Reshaping a nanobody's interface with a CdiA toxin-like protein

The binder covers a surface made of a helix, the loop leading into it and the neighbouring strands, on a CdiA toxin EC869-like domain-containing protein from Micromonosporaceae. The structures and binding effects described here may be plausible, but all are computed and none is measured.

Target sequence: MDEMGLKGMPAPNNPTIDAFDPVTGTATSIKTKALHEGFYNGKALQTELRRDVRKLERYEGKTFGDAVINKDDIRHRQLIVGIPSGTVSNEQYAAMVDGYRYGLKRQVDVIYVIVK

Starting nanobody (VHH): EVQLLESGGGLVQAGDSLRLSCAASGRTFSINAMGWFRQAPGKEREFVAAIRWVINLLYYADSVKGRFTISRDNAKNTVYLQMNSLKPEDTAIYYCAADVGSDGTYDIGRLRADYWGQGTQVTVSS

The two are predicted to dock like this:
Amino acid sequence: MDEMGLKGMPAPNNPTIDAFDPVTGTATSIKTKALHEGFYNGKALQTELRRDVRKLERYEGKTFGDAVINKDDIRHRQLIVGIPSGTVSNEQYAAMVDGYRYGLKRQVDVIYVIVK
Amino acid sequence: EVQLLESGGGLVQAGDSLRLSCAASGRTFSINAMGWFRQAPGKEREFVAAIRWVINLLYYADSVKGRFTISRDNAKNTVYLQMNSLKPEDTAIYYCAADVGSDGTYDIGRLRADYWGQGTQVTVSS
């Protein structure tokens, strides 16, 4: 696998993004959602996903590490959401669909991955 | 009302790669997920890999992780299975499957098979 930021850098001191790839101009935020805990009903999940999208949508660059990211350097915004395997309710699934579509309207590419 | 057509099967040697394709036609707007199952002679049909269409979620059986990659071409309603480092135990008829509906809860990481293709034979010789 390419290192995250094969041509970019991790963003350990940036509270909004986790990585930036200067070749593609991709700013990446990574979140994990523990869907099987009792807190995460569909409404709560939808609210969190939309918040995560908005934070990434509004990111306009920042110095992190030795790099400076200008607003114009950011060409793609990617939100990676880790979810556990197993059963999700219709309401949780609808929240994930909503998060994906909400991101599309705001030019944030939401990607779900299964984590262990 | 969804038809699935597999292609790309064949006879290869262990260690080779092969790419399967599954083209969907008909009422494809209703597809939630597509993926692959396989069935070797004398064994039960087993899940291989799937992709959920709308949310772009990918998941794999443990036996193929790291060797097989599922992908899609949204413009062509086509799903691909890239199979690398093939082994004789991968020999099977590979079936494309599609999930076109929801009736309660979703088992994320599992593909419901509402429609099946006809299957394509993959044979891996030692």
């Amino acid at each position: 696998m390419d290192e995250m930021g094969l041509k970019g850098m991790p963003a350990p001191n940036n509270p909004t993004i986790d990585a930036f790839d200067p070749v593609t101009g991709t700013a990446t935020s990574i979140k994990t959602k523990a869907l099987h805990e009792g807190f995460y009903n569909g409404k709560a999940l939808q609210t969190e996903l939309r918040r995560d999208v908005r934070k990434l949508e509004r990111y306009e660059g920042k110095t992190f590490g030795d790099a400076v990211i200008n607003k114009d350097d950011i060409r793609h915004r990617q939100l990676i959401v880790g979810i556990p395997s197993g059963t999700v309710s219709n309401e949780q699934y609808a929240a994930m669909v909503d998060g994906y579509r909400y991101g599309l309207k705001r030019q944030v590419d939401v990607i779900y991955v299964i984590v262990k | 009302e969804v038809q699935l057509l597999e292609s790309g099967g064949g006879l290869v040697q262990a260690g080779d790669s092969l790419r399967l394709s599954c083209a969907a036609s008909g009422r494809t707007f209703s597809i939630n997920a597509m993926g692959w199952f396989r069935q070797a002679p004398g064994k039960e049909r087993e899940f291989v890999a799937a992709i959920r269409w709308v949310i772009n979620l990918l998941y794999y059986a443990d036996s193929v992780k790291g060797r097989f990659t599922i992908s899609r071409d949204n413009a062509k309603n086509t799903v691909y299975l890239q199979m690398n480092s093939l082994k004789p135990e991968d020999t099977a008829i590979y079936y494309c499957a599609a999930d076109v509906g929801s009736d309660g809860t979703y088992d994320i990481g599992r593909l419901r098979a509402d429609y099946w293709g006809q299957g394509t034979q993959v044979t891996v010789s030692s």

Residues are numbered sequentially along each chain, without an antibody scheme. Each step makes one mutation in the parent, the best design so far, and is judged against it.

1. Is T105D, in CDR3, expected to increase the binder's affinity for the target? Prediction: No; about the same affinity is expected. Thr105 rests against target Thr87, and Asp105 also reaches Val88 and Ser89. Elsewhere, binder Asn56 meets target Tyr100, but binder Arg52 leaves target Tyr93 and a backbone hydrogen bond to target Asn90 disappears. Gains and losses may cancel, and the parent stays.

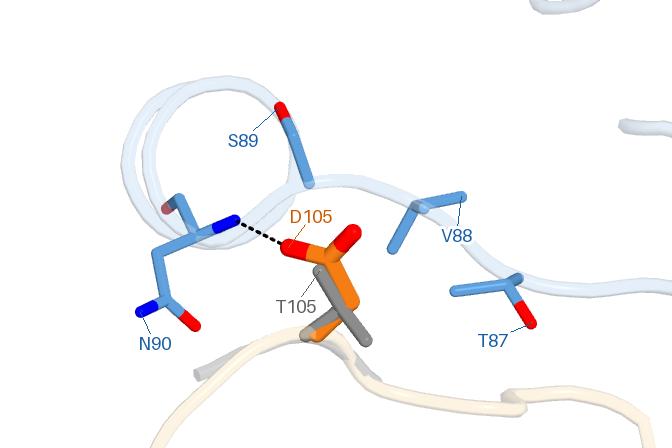
T105D, with the old side chain in gray, the new one in orange and target Thr87, Val88, Ser89 and Asn90 in blue. Dashes in these pictures mark polar contacts in a single prediction; a bond that most other predictions lack is treated as absent in the text.

2. Is D107N, in CDR3, tolerated without loss of affinity? Prediction: Yes, with computed affinity essentially unchanged. Asp107 only grazes target Gly86 and Thr87, whereas the neutral amide hydrogen bonds to Thr87. That bond may merely replace one to water. Asp107 is retained.

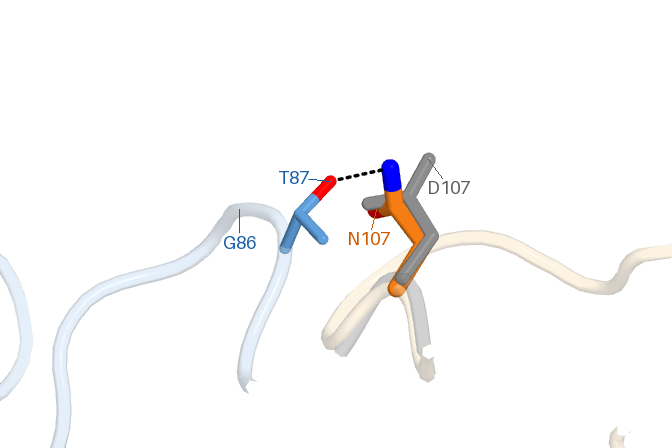
D107N beside target Gly86 and Thr87.

3. Thinking about L57D in CDR2: worth it? Prediction: Probably not; binding is predicted to fall. Leu57 lies against target Tyr112 and Ile114. The variant cannot be placed reliably, so its contacts are unknown, but a short, charged side chain plausibly suits this hydrophobic patch poorly. Leu57 stays.

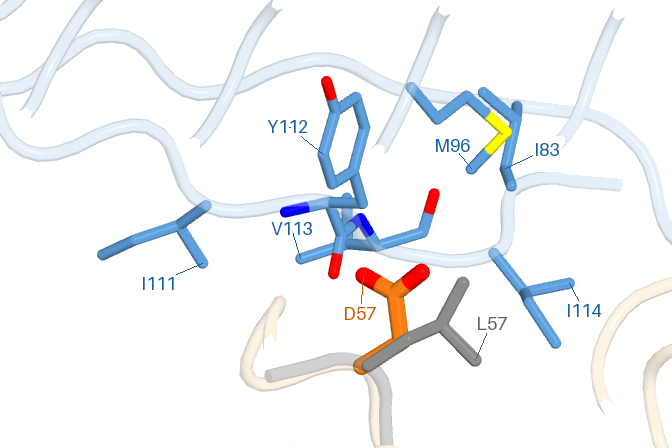
L57D laid onto the parent's pose, near target Ile83, Met96, Tyr112 and Ile114.

4. Should V54E, in CDR2, raise affinity? Prediction: Yes, an increase is expected. Val54 touches Val97 on the target helix, while Glu54 lies against target Tyr93 and hydrogen bonds to it. Binder Asn56 also gains contact with target Tyr100. Glutamate seems to suit the site by offering both a carbon stem for packing and a polar tip. This design becomes the parent.

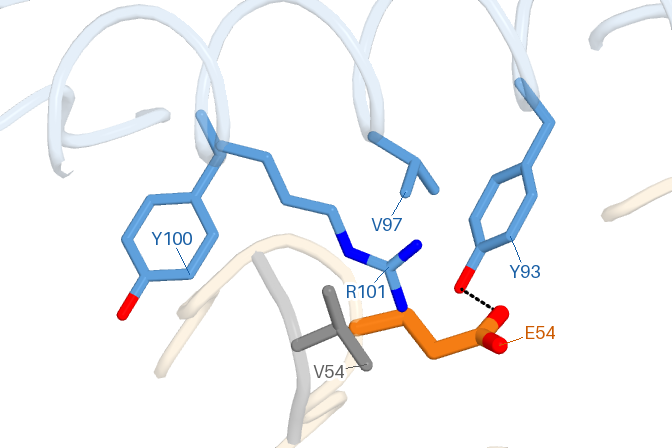
V54E with target Tyr93, Val97, Tyr100 and Arg101.

5. Can CDR3 take Y106N without losing affinity? Prediction: Yes, and modelled affinity even improves. Tyr106 leans on target Asn90 and Tyr93 and pairs its backbone with that of Val88. Asn106 keeps the pairing and adds hydrogen bonds to Asn90 and the Val88 backbone, suggesting that a small amide fits this loop well. CDR3 loses backbone bonds elsewhere, but binder Asn56 now bonds to the backbone of target Val110 and Tyr112, and binder Leu58 meets target Ile111. The benefit may therefore come partly from CDR2. Y106N is carried forward.

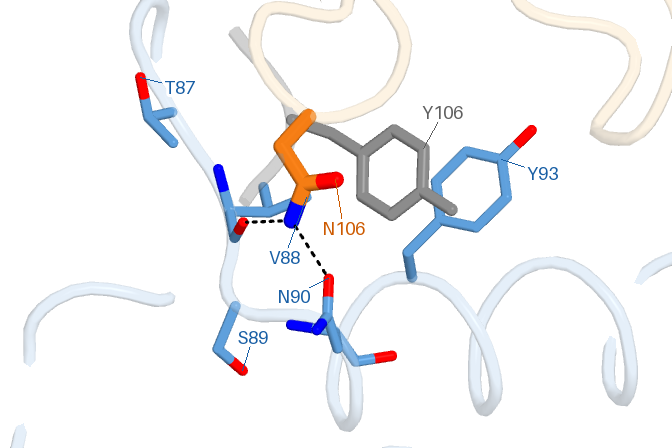
Y106N with target Val88, Ser89, Asn90 and Tyr93.

6. Is I55V, in CDR2, worth making? Prediction: Not for binding; no real change is expected. Both side chains nestle among target Tyr93, Met96, Val97 and Tyr112, so the smaller one apparently suffices. Binder Glu54 loses its hydrogen bond to target Tyr93 at no evident cost. The parent keeps Ile55.

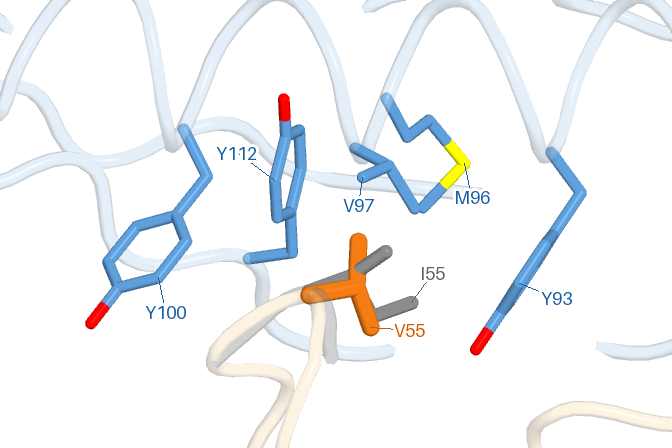
I55V among target Tyr93, Met96, Val97 and Tyr112.

7. Is E54I likely to strengthen binding? Prediction: No; a decrease is expected. In the current parent, Glu54 contacts target Tyr93 and Val97, hydrogen bonds to Tyr93 and forms a salt bridge with Arg101. Isoleucine can make neither polar interaction and only skims the helix. A new salt bridge from binder Asp62 to target Lys116 apparently fails to compensate, and Glu54 stays.

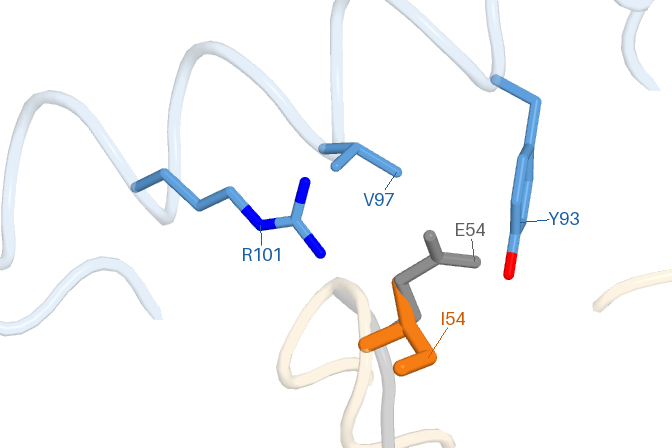
E54I facing target Tyr93, Val97 and Arg101.

8. Does affinity hold up under L58A, in CDR2? Prediction: No, some affinity is predicted to be lost. Leu58 sits against target Ile111 and shares a backbone hydrogen bond with Tyr112. Ala58 makes no lasting contact, and binder Asn56 loses its bonds to the same strand. Since alanine has the same backbone groups, the leucine side chain probably holds this segment in position for pairing. Leu58 is kept.

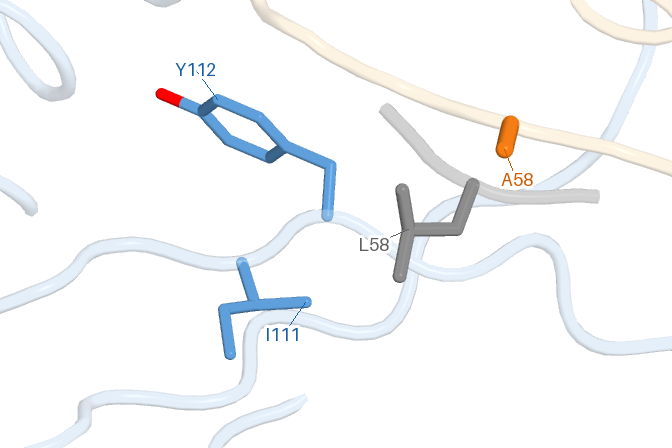
L58A next to target Ile111 and Tyr112.

9. What about N56D in CDR2: would it pay off? Prediction: Very unlikely; binding is predicted to fall sharply. Asn56 touches target Tyr100 and hydrogen bonds to the backbone of Val110 and Tyr112. Asp56 has no stable contact, and binder Leu58 also lets go of the strand. Aspartate lacks the amide's hydrogen bond donor and may put a negative charge beside a backbone carbonyl, which could undo the pairing. The parent is unchanged.

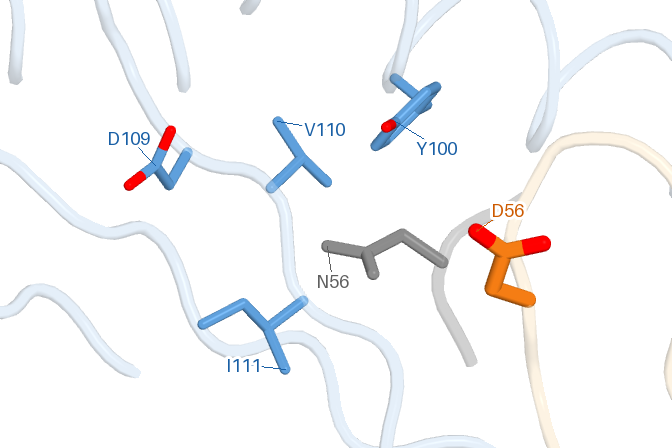
N56D near target Tyr100, Asp109, Val110 and Ile111.

10. Is E54F expected to increase affinity? Prediction: No; a large decrease is expected. Glutamate's hydrogen bond to target Tyr93 and salt bridge to Arg101 vanish, and the ring scarcely reaches target Tyr100 and Arg101. Hydrophobic bulk seems to find nowhere to settle here, so Glu54 remains.

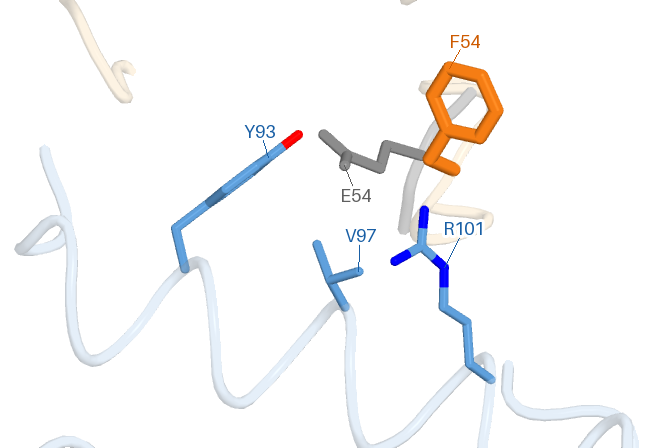
E54F with target Tyr93, Val97 and Arg101.

11. Is L57Y tolerated at no cost to binding? Prediction: No, computed affinity drops. Tyrosine contacts target Tyr112 and Ile114 just as leucine does. However, binder Asn56 loses its bonds to the target strand, and binder Ile55 parts from target Tyr93. The larger ring may shift its CDR2 neighbours out of place. Leu57 is retained.

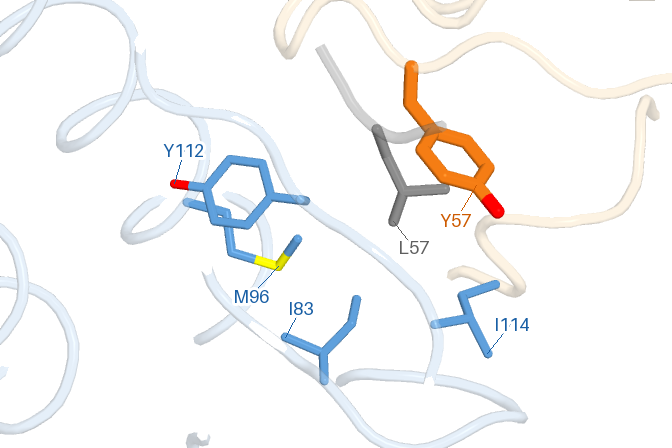
L57Y beside target Ile83, Met96, Tyr112 and Ile114.

12. Considering T105K in CDR3: worth it? Prediction: Probably, yes. A gain in binding is predicted. Thr105 has no persistent target contact in this parent, while Lys105 lies against target Tyr93, although binder Ile108 loses touch with target Met96. Lysine's long chain plausibly reaches a ring that threonine and the earlier aspartate do not. This variant is the new parent.

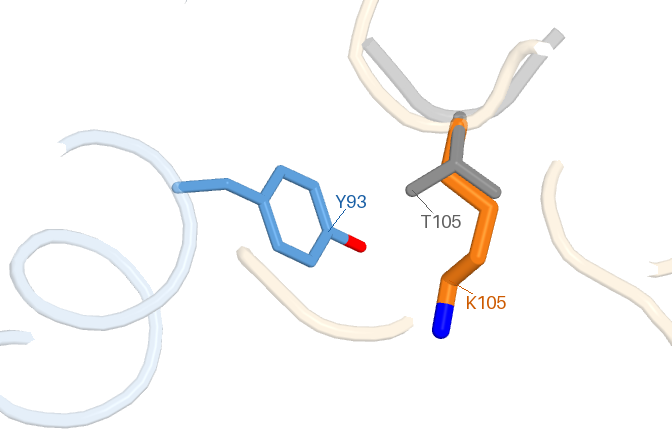
T105K with target Tyr93.

13. Should I55L make the binder hold more tightly? Prediction: No; weaker binding is expected. Leucine keeps isoleucine's contacts with target Tyr93, Met96 and Val97 but loses Tyr112. Valine preserves that contact in step 6, so branching close to the backbone may help this position bridge helix and strand. Ile55 stays.

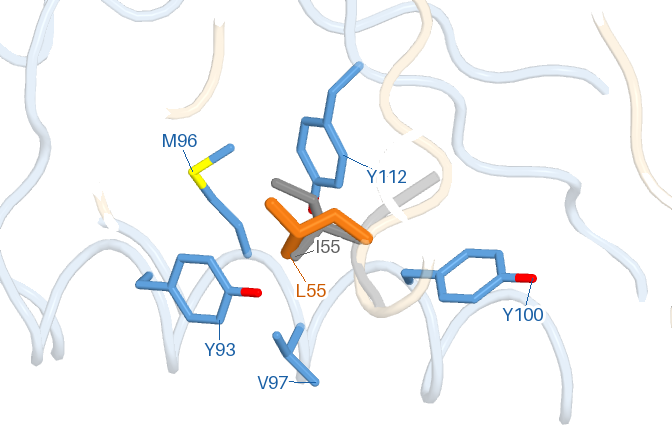
I55L among target Tyr93, Met96, Val97 and Tyr112.

14. Can CDR3 accept G109L without loss of affinity? Prediction: Yes, with modelled affinity about level. Gly109 hardly meets target Ile114, whereas leucine packs against it. Binder Leu57 loses its own contact with Ile114, and binder Ile108 leaves target Ile83, so packing may simply be redistributed. The mutation is not carried forward.

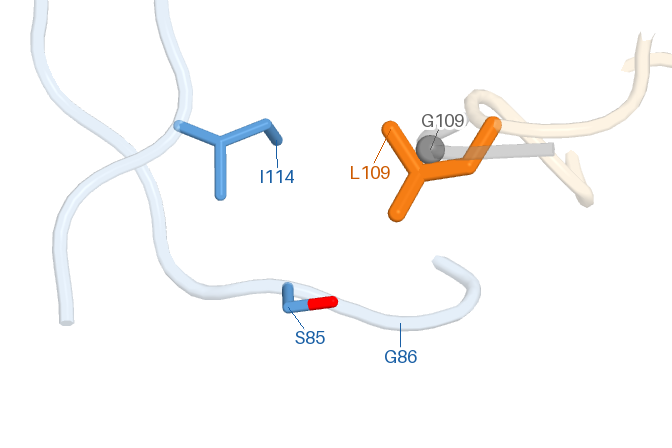
G109L near target Ser85, Gly86 and Ile114.

15. Would E54Y be worthwhile? Prediction: Probably not; a steep fall in binding is predicted. Tyr54 only brushes target Tyr93, Val97 and Tyr100, replacing neither glutamate's hydrogen bond nor its salt bridge. Binder Arg72 also loses a hydrogen bond to target Tyr100. A hydroxyl on a rigid ring appears to be no substitute for a flexible carboxylate, and Glu54 is kept.

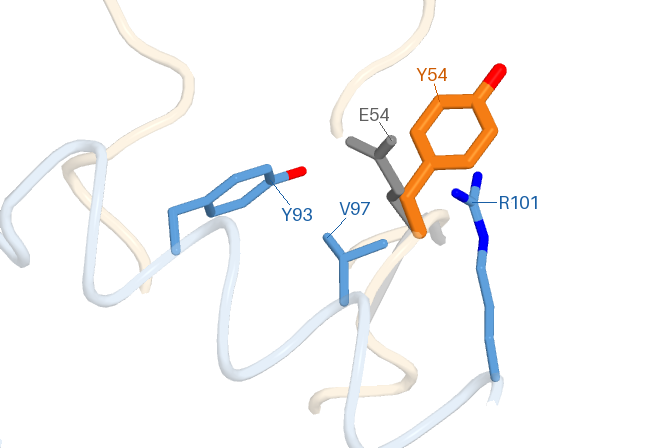
E54Y facing target Tyr93, Val97 and Arg101.

The best design overall combines V54E, Y106N and T105K. It is predicted to bind far better than the starting nanobody, and its interface is modelled with confidence.

Final sequence: EVQLLESGGGLVQAGDSLRLSCAASGRTFSINAMGWFRQAPGKEREFVAAIRWEINLLYYADSVKGRFTISRDNAKNTVYLQMNSLKPEDTAIYYCAADVGSDGKNDIGRLRADYWGQGTQVTVSS

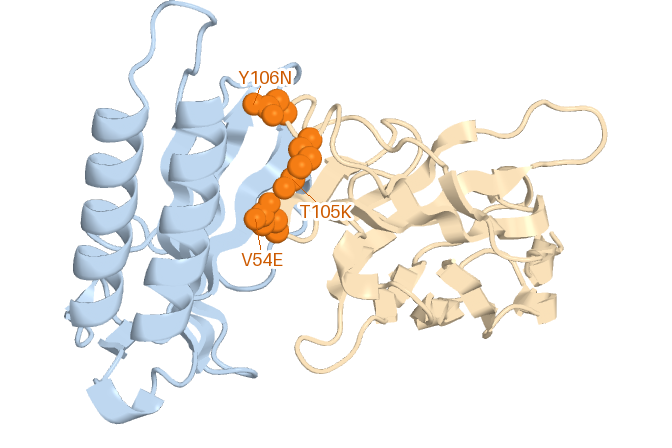
The whole final complex, with the target in pale blue, the binder in pale orange and the side chains changed by V54E, T105K and Y106N as orange spheres.

What does this target want from a binder? The predictions favor a CDR2 that spans its helix and strand. At binder position 54 they favor glutamate, which reaches target Tyr93 and Arg101, and at 55 isoleucine or valine, which touches both the helix and target Tyr112. Along the strand they favor asparagine at 56 for hydrogen bonds to the target backbone, leucine at 57 against target Tyr112 and Ile114, and leucine at 58 against target Ile111.

In CDR3, the predictions favor a long lysine at 105 beside target Tyr93 and a small amide at 106 bonding to the target from Val88 to Asn90. Binder Ile108 supplies hydrophobic contact with target Ile83, Val88, Tyr93 and Ile114, though no step tests it.

The predictions disfavor hydrophobic and especially aromatic side chains at binder position 54, leucine at 55, aspartate at 56 or 57, tyrosine at 57 and alanine at 58. Extra contacts at 107 and 109 bring no predicted gain, so a new contact is best judged together with what happens to the rest of the interface.